The target is a PDZ domain of Membrane-associated guanylate kinase, WW and PDZ domain-containing protein 3, from Xenopus tropicalis.

Target sequence: TIPLLKGPKGFGFAIADSPMGQKVKMILDSQWCPGLQKGDVIKEICHQNVQNLTHIQVVEVLKQFPVGAEVPLLILR

Starting antibody Fv, numbered sequentially along each chain: VH: QVQLQESGPGLVKPSQTLSLTCSFSGFSLSTPGMGIGWIRQPSGKGLEWLAHIYWDDEKYYNPSLKSRLTISKDTSKNQVSLKITSVTAADTAVYFCARSEDLSLLFDSWGQGTLVTVSS VL: DIQMTQSTSSLSASVGDRVTITCRASQSSDDAVNWYQQKPGKAVKLLIYWDDLLHSGVPSRFSGSGSGTDYTLTISSLQQEDFATYFCQQGSYKSATFGQGTKLEIK

Folding the sequences together gives this model.
Amino acid sequence: TIPLLKGPKGFGFAIADSPMGQKVKMILDSQWCPGLQKGDVIKEICHQNVQNLTHIQVVEVLKQFPVGAEVPLLILR
Amino acid sequence: QVQLQESGPGLVKPSQTLSLTCSFSGFSLSTPGMGIGWIRQPSGKGLEWLAHIYWDDEKYYNPSLKSRLTISKDTSKNQVSLKITSVTAADTAVYFCARSEDLSLLFDSWGQGTLVTVSS
Amino acid sequence: DIQMTQSTSSLSASVGDRVTITCRASQSSDDAVNWYQQKPGKAVKLLIYWDDLLHSGVPSRFSGSGSGTDYTLTISSLQQEDFATYFCQQGSYKSATFGQGTKLEIK
């Protein structure tokens, strides 16, 4: 589980589609996503499975959090 | 249609300040995540990133050149400027500006470049 | 900063060949690796971004792969228009580093 913190510009990582869900392609700023790594696949956001959601849907879920929100992320590594 | 075009002086004497302008269209630098970077290429050599400015006015510079570089933007004119002080022959190069998206230095659209020669 | 090394400066090949261009990072990181094409007198074009994603409008014969320190650009069946110089680039949101370039020449 990765403890995300929403910064002024977002959570500090970029994602793209993969067979098992959204895959982390780049870490932009690790202070907002400590412990997250390139190649991790997002399984759950706030304890809700998102593996069957589209890229756009997952981006919209992440955009809804206010700056300063603490968001638990479950990943597959 | 995204377009970027560099303009500059062509010829600059050593010790002077080189001023470059990137004029762009087809997108807004006010859009969150957008940025404009400057990259140069000396003749027959590779690409060297110089500086980058984001939509929110955050600026980043190549550490080896930082003391000589100033980047700025004028969002209302769709322009980004780069100044390089105290130029030498080593600053002779083709200078490119390029757009980035998504808070990254991923240059998805480039200008054609403008040649600057530093010669006495 | 991370240095990107393209050990092959020039490569000769024929139309129809499978071509692989390599790039090595001085250390592993979570930054993305991108690939660009440059032809004389033309704007630089993005080909592959974030290691292995194909940029819009780029022919599917181009592909990227790699992880850690070792990255490759592959052209599966070389076409006449593919003779150019290819650069890899590592970047964060704060800085970017380009490889030295690999010139792909007609045999």
């Amino acid at each position: 589980t990765i403890p995300l913190l929403k910064g002024p510009k977002g959570f500090g990582f970029a994602i793209a589609d993969s067979p098992m869900g959204q895959k982390v392609k780049m870490i932009l700023d690790s202070q907002w996503c400590p412990g997250l790594q390139k190649g991790d696949v997002i399984k759950e956001i706030c304890h809700q499975n998102v593996q069957n959601l589209t890229h756009i849907q997952v981006v919209e879920v992440l955009k809804q959090f206010p700056v300063g929100a603490e968001v638990p992320l479950l990943i597959l590594r | 249609q995204v377009q970027l075009q560099e303009s500059g002086p062509g010829l600059v004497k050593p010790s002077q300040t080189l001023s470059l302008t990137c004029s762009f269209s087809g997108f807004s630098l006010s859009t969150p995540g957008m940025g404009i970077g400057w990259i140069r290429q000396p003749s027959g050599k590779g690409l060297e990133w110089l500086a980058h400015i984001y939509w929110d006015d955050e600026k980043y510079y190549n550490p080896s050149l930082k003391s000589r570089l100033t980047i700025s933007k004028d969002t209302s004119k769709n322009q980004v400027s780069l100044k390089i002080t105290s130029v030498t022959a080593a600053d002779t190069a083709v200078y490119f500006c390029a757009r980035s998206e998504d808070l990254s230095l991923l240059f998805d659209s480039w200008g054609q470049g403008t040649l600057v020669t530093v010669s006495s | 900063d991370i240095q990107m090394t393209q050990s092959t400066s020039s490569l000769s090949a024929s139309v129809g060949d499978r071509v692989t261009i390599t790039c090595r990072a001085s250390q592993s990181s979570d930054d993305a690796v991108n690939w660009y094409q440059q032809k004389p007198g033309k704007a630089v074009k993005l080909l592959i971004y974030w290691d292995d994603l194909l940029h819009s409008g780029v022919p599917s014969r181009f592909s990227g792969s790699g992880s850690g320190t070792d990255y490759t650009l592959t052209i599966s069946s070389l076409q006449q228009e593919d003779f150019a110089t290819y650069f890899c680039q590592q970047g964060s949101y704060k800085s970017a580093t380009f490889g030295q370039g690999t010139k792909l020449e007609i045999k």

Nothing here was measured in the laboratory: all structures and binding effects are computed predictions.

The first candidate carries light-chain D31A and is predicted to bind more tightly than the starting design. Residue 31, in CDR-L1, hydrogen bonds to target K38 through its own backbone, so alanine keeps the bond. Light-chain W50 also gains a backbone hydrogen bond to target K25. The aspartate side chain therefore seems dispensable, and this candidate becomes the parent, the design on which further mutations are made.

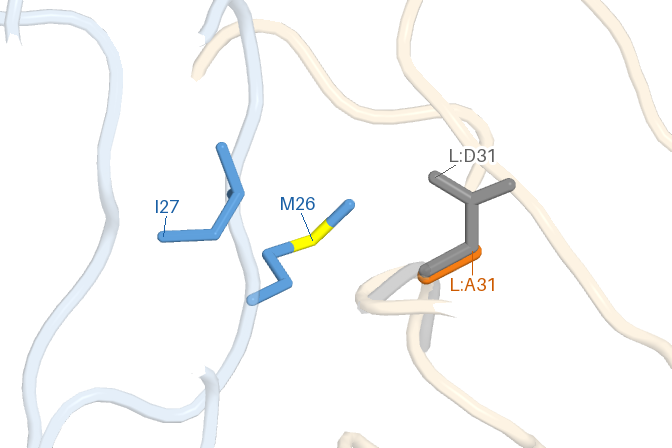
Light-chain D31A beside target M26 and I27, with the old side chain gray, the new one orange and target residues blue. Only one of the repeated predictions is pictured each time, with dashes for its possible hydrogen bonds; some don't hold up in repeat predictions, and the text doesn't count them.

Light-chain S29P, D30N and W50Q together give a candidate that is predicted to bind far worse. In the parent, S29 only grazes target K38, but D30 pairs backbone to backbone with target I27, and W50 in CDR-L2 lies against target A14 and K25. The candidate cannot be placed reliably on the target, so its contacts are unknown. Proline may distort CDR-L1, and glutamine lacks tryptophan's broad packing face. The parent is kept.

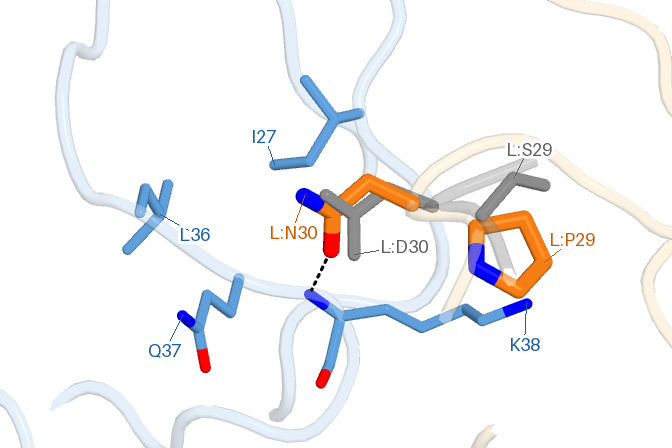
Light-chain D30N and S29P near target I27, L36, Q37 and K38.

With light-chain A31L and W50R, the candidate is far inferior by the score. Again there is no trustworthy model of the complex. Arginine would put a positive charge where tryptophan meets target K25, and leucine adds bulk where only the backbone was making contact. Either could be responsible, and neither is retained.

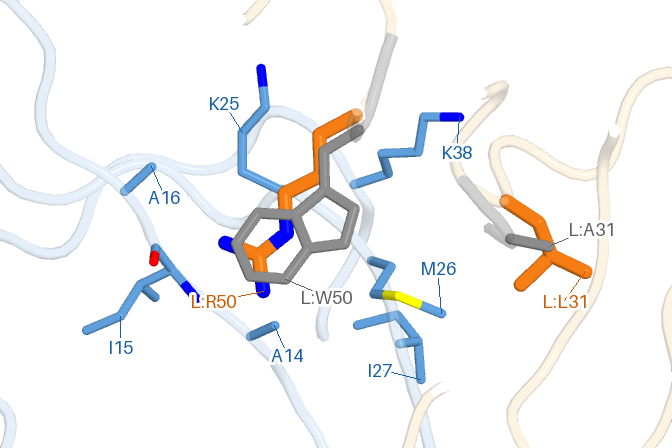
Light-chain W50R and A31L, laid onto the parent's pose near target A14, K25, M26 and K38.

The next candidate combines heavy-chain D102Y with light-chain D30L and Y93F, and is predicted to bind much more weakly. Heavy-chain residue 102 skims target L28 before and after, while light-chain F93 gains packing against target L28 and D29. Light-chain L30 keeps the backbone pairing with target I27 but loses both the packing against target K38 and the hydrogen bond to its backbone. Light-chain W50 also loses its bond to target K25. Leucine's inability to form a side-chain hydrogen bond is a plausible cause, though it is not isolated here.

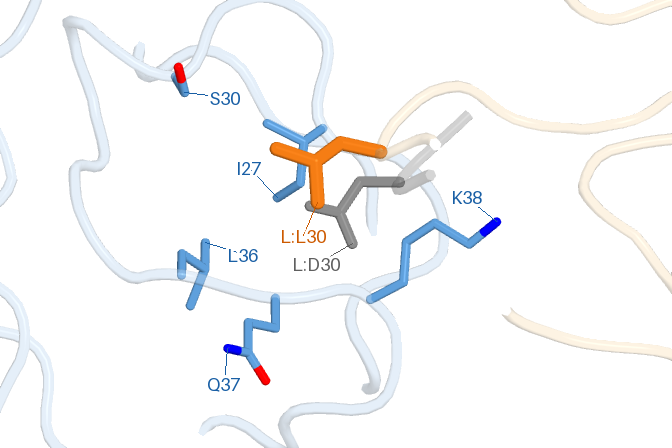
Light-chain D30L among target I27, S30, L36, Q37 and K38.

Heavy-chain L103Y with light-chain D30Q is predicted to bind better than the parent. Glutamine preserves the pairing with target I27 and the hydrogen bond to the backbone of target K38, while its packing moves from K38 to Q37. This suggests that position 30 can do its job with a neutral polar group. In CDR-H3, tyrosine only brushes target K9 and L28, where leucine had rested against K9. The gain cannot be assigned to either mutation alone, and both enter the new parent.

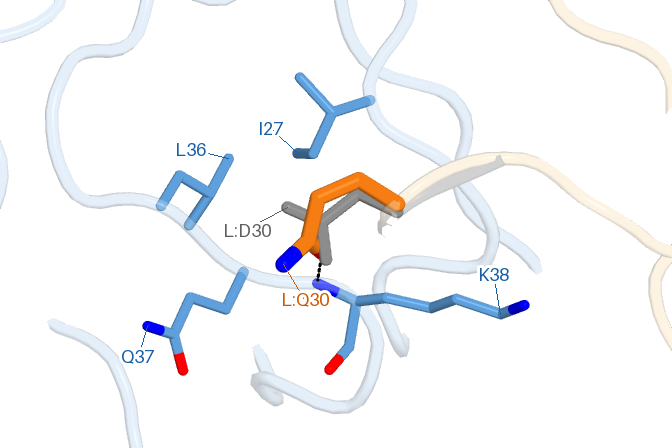
Light-chain D30Q beside target I27, L36, Q37 and K38.

A candidate with light-chain S29Y, Q30I and W50Y is inferior by the score. The antibody docks differently: Y29 lies against target E60, the backbone of I30 bonds to target K63, and Y50 has no consistent partner. The parent's pairing with target I27 and its tryptophan packing over target A14, K25 and M26 are gone. The new contacts apparently do not make up for these, and the parent stands.

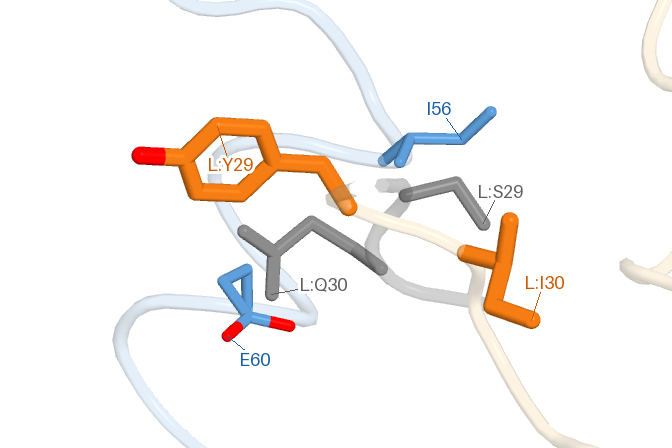
Light-chain Q30I and S29Y near target I56 and E60, with the parent laid onto the candidate's pose.

Introducing light-chain S29Y, A32M and G91W yields a candidate predicted to bind far more weakly. In the parent, A32 sits against target M26, and G91 in CDR-L3 lightly touches the same methionine. No dependable binding pose emerges for the candidate. All three mutations enlarge small residues, so crowding, especially around target M26, is a reasonable guess.

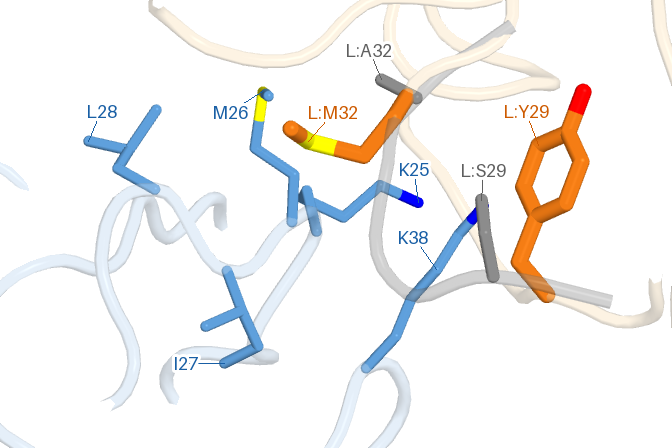
Light-chain A32M and S29Y, laid onto the parent's pose near target K25, M26, I27, L28 and K38.

Light-chain S92R alone leaves predicted binding essentially unchanged. The serine, in CDR-L3, scarcely reaches target M26, whereas arginine hydrogen bonds to the backbone of target I27 and leans on L28. Meanwhile light-chain Y93 switches its hydrogen bond from target K9 to D29, and heavy-chain S104 loses its packing against target M26. Gains and losses seem to cancel, which shows why a mutation must be read together with its neighbours. It is not carried forward.

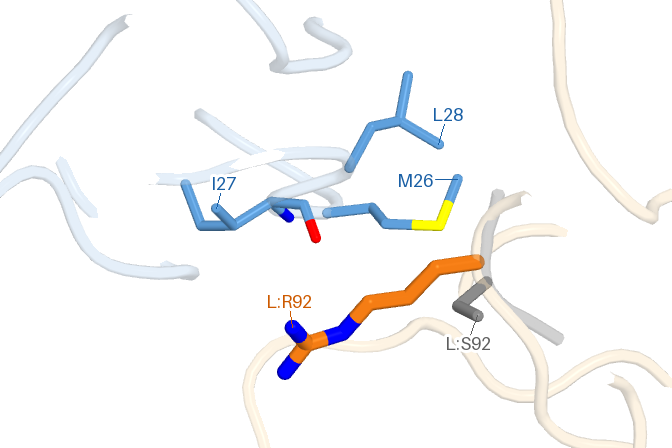
Light-chain S92R beside target M26, I27 and L28.

Heavy-chain E58N joins light-chain S92F and Y93I in a candidate that is predicted to bind much worse. The parent holds target K9 with a salt bridge from heavy-chain E58 and a hydrogen bond from light-chain Y93, and both disappear. The antibody moves to another surface, where light-chain F92 nestles among target residues including I45, V61 and F65, and I93 also meets V61. That hydrophobic patch looks attractive, but it seems a poor exchange for the original site.

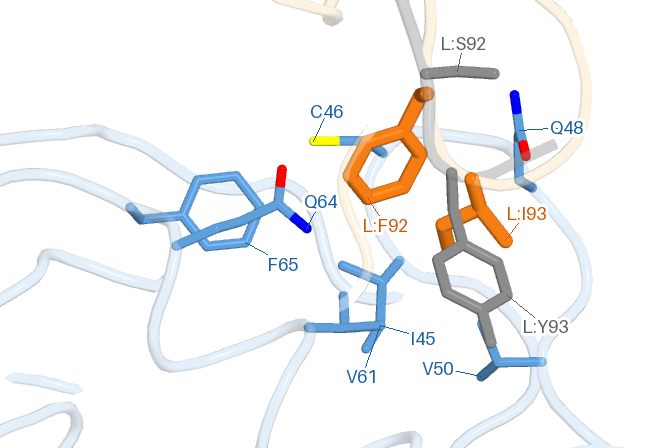
Light-chain S92F and Y93I near target I45, C46, Q48, V61 and F65, with the parent laid onto the candidate's pose.

The combination of light-chain W50Y, D51W and S92Y is far inferior by the score. It removes the salt bridge between D51 and target K38, along with the tryptophan at position 50. In the different pose that results, W51 rests on target K63, Y92 contacts target H55 and I56, and Y50 finds no stable contact. CDR-L2 probably helps to fix the parent's orientation, although three simultaneous mutations cannot establish that.

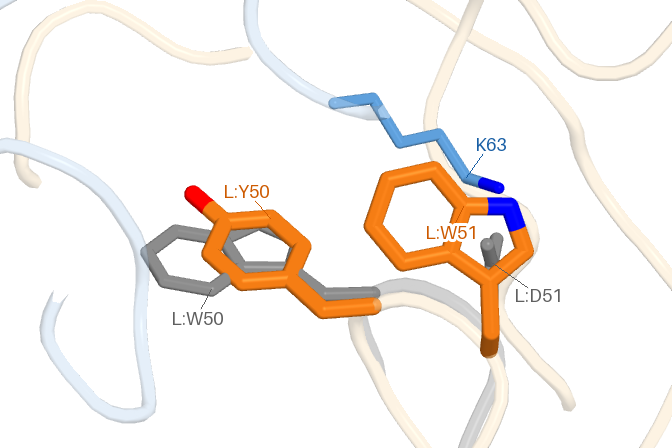
Light-chain W50Y and D51W near target K63, with the parent laid onto the candidate's pose.

Heavy-chain L106T, light-chain A31S and light-chain S92G make a candidate that is superior by the score. Heavy-chain residue 106 has no lasting contact with the target in either form. Light-chain S31 keeps the backbone hydrogen bond to target K38, and G92 only grazes target M26 and L28. These contacts do not explain the improvement, which might instead come from loop shape. All three mutations pass into the new parent.

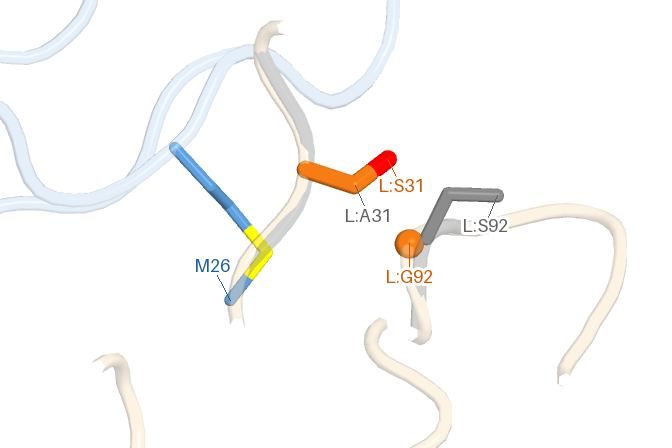
Light-chain A31S and S92G near target M26.

With heavy-chain E58I as its only mutation, the next candidate is predicted to bind more weakly. The CDR-H2 glutamate formed a salt bridge with target K9, which isoleucine hardly touches, and heavy-chain W55 loses its packing against that lysine too. Here the loss can be traced to one position. The likely reading is that the carboxylate both complements the lysine's charge and holds it against the tryptophan, so E58 stays.

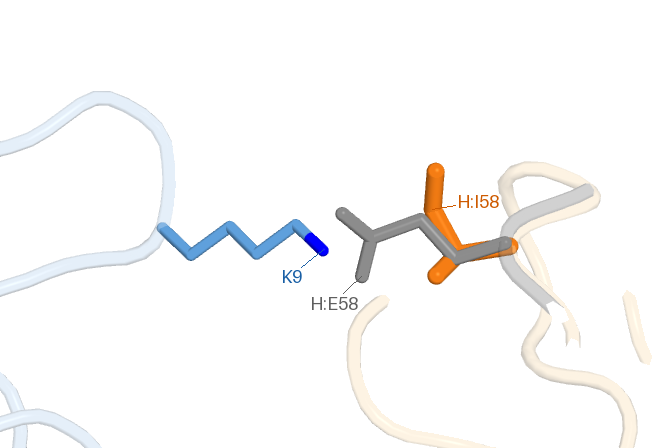
Heavy-chain E58I beside target K9.

A candidate bearing heavy-chain S104I with light-chain S29I and A32L is predicted to bind far worse. Heavy-chain I104 and light-chain L32 still contact target M26, I104 adds target L28, and light-chain residue 29 remains peripheral. However, the pose shifts: light-chain W50 comes away from target A14 and K25, and light-chain Y71, in the framework, loses its hydrogen bond to target K38. Larger side chains around the methionine may push the antibody out of register.

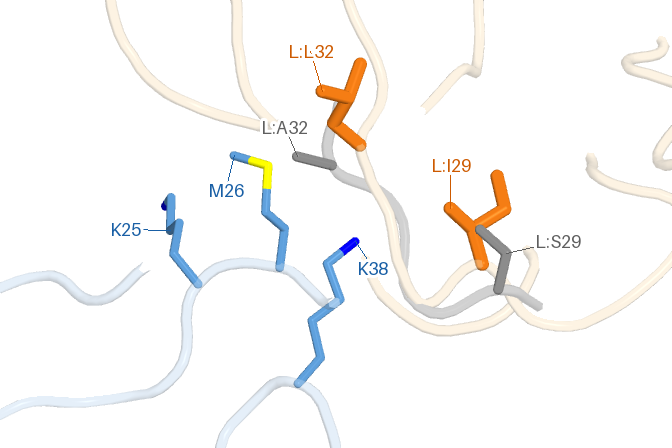
Light-chain A32L and S29I near target K25, M26 and K38.

Light-chain Y93E is about level with the parent by the score. Tyrosine's hydrogen bond to target K9 becomes a salt bridge, packing against target L28 persists, and heavy-chain Y103 now settles against K9. But the glutamate also lies near target D29, and repulsion between the two acids may offset the gains. The parent keeps its tyrosine.

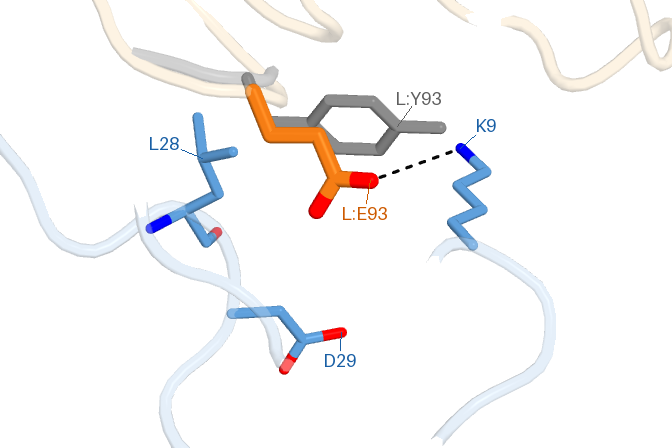
Light-chain Y93E among target K9, L28 and D29.

Light-chain S29D paired with A32T is predicted to bind worse. Aspartate loses the serine's faint contact with target K38, while threonine lies against target M26 as alanine did. The contacts say little about the cause. A tight space at position 32 would fit the methionine and leucine results as well, but position 29 changes in each of those candidates too. Neither mutation is adopted.

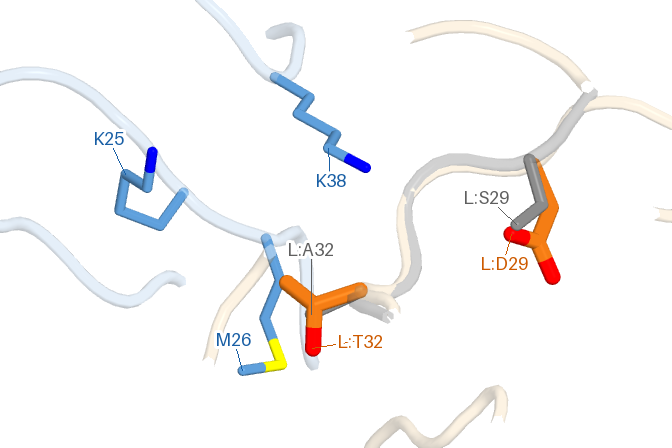
Light-chain A32T and S29D near target K25, M26 and K38.

The best design overall is the parent formed by heavy-chain L106T with light-chain A31S and S92G. Relative to the start it carries heavy-chain L103Y and L106T and light-chain D30Q, D31S and S92G. It is predicted to bind far better than the starting design, and its interface is modelled with confidence.

Final sequence: VH: QVQLQESGPGLVKPSQTLSLTCSFSGFSLSTPGMGIGWIRQPSGKGLEWLAHIYWDDEKYYNPSLKSRLTISKDTSKNQVSLKITSVTAADTAVYFCARSEDYSLTFDSWGQGTLVTVSS VL: DIQMTQSTSSLSASVGDRVTITCRASQSSQSAVNWYQQKPGKAVKLLIYWDDLLHSGVPSRFSGSGSGTDYTLTISSLQQEDFATYFCQQGGYKSATFGQGTKLEIK

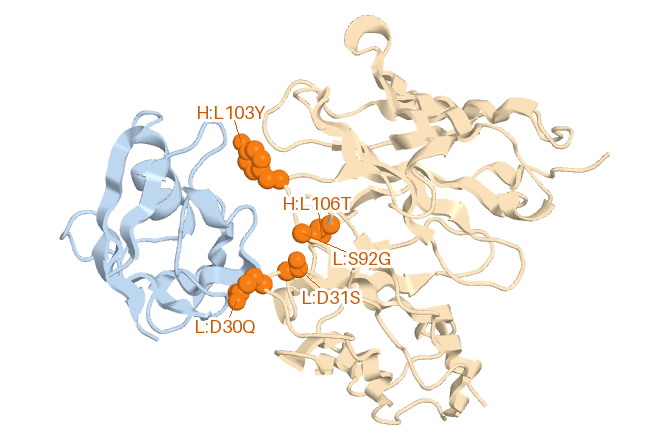
The whole final complex, with the target pale blue, the binder pale orange and side chains that differ from the start as orange spheres.

The predictions favor a binder that pairs its backbone with the target's strand at I27 and supplies partners for the surrounding lysines. Target K9 is met by the acidic heavy-chain D56 and E58, with packing from heavy-chain W55 and a hydrogen bond from light-chain Y93. Target K25 is met by the acidic light-chain D52, with packing from W50 and L53 of the same chain. Target K38 is held by light-chain D51, Y71 and the backbone of residue 31.

In the light chain, position 30 makes the strand pairing and appears best served by a polar side chain such as glutamine, which also bonds to the backbone of target K38. Position 31 fares well as alanine or serine, position 50 as tryptophan, and position 93 as either tyrosine or glutamate. Around target M26, the favored residues are small: light-chain A32 and G91 and heavy-chain S104. Light-chain position 92 is glycine in the best design, although it tolerates arginine.

The clearest thing to avoid is a hydrophobic replacement for heavy-chain E58. With less certainty, because the mutations come in groups, the predictions also disfavor replacing light-chain S29, W50 or D51, putting a hydrophobic residue at light-chain 30 or an aromatic one at 92, and enlarging the residues that press directly on target M26.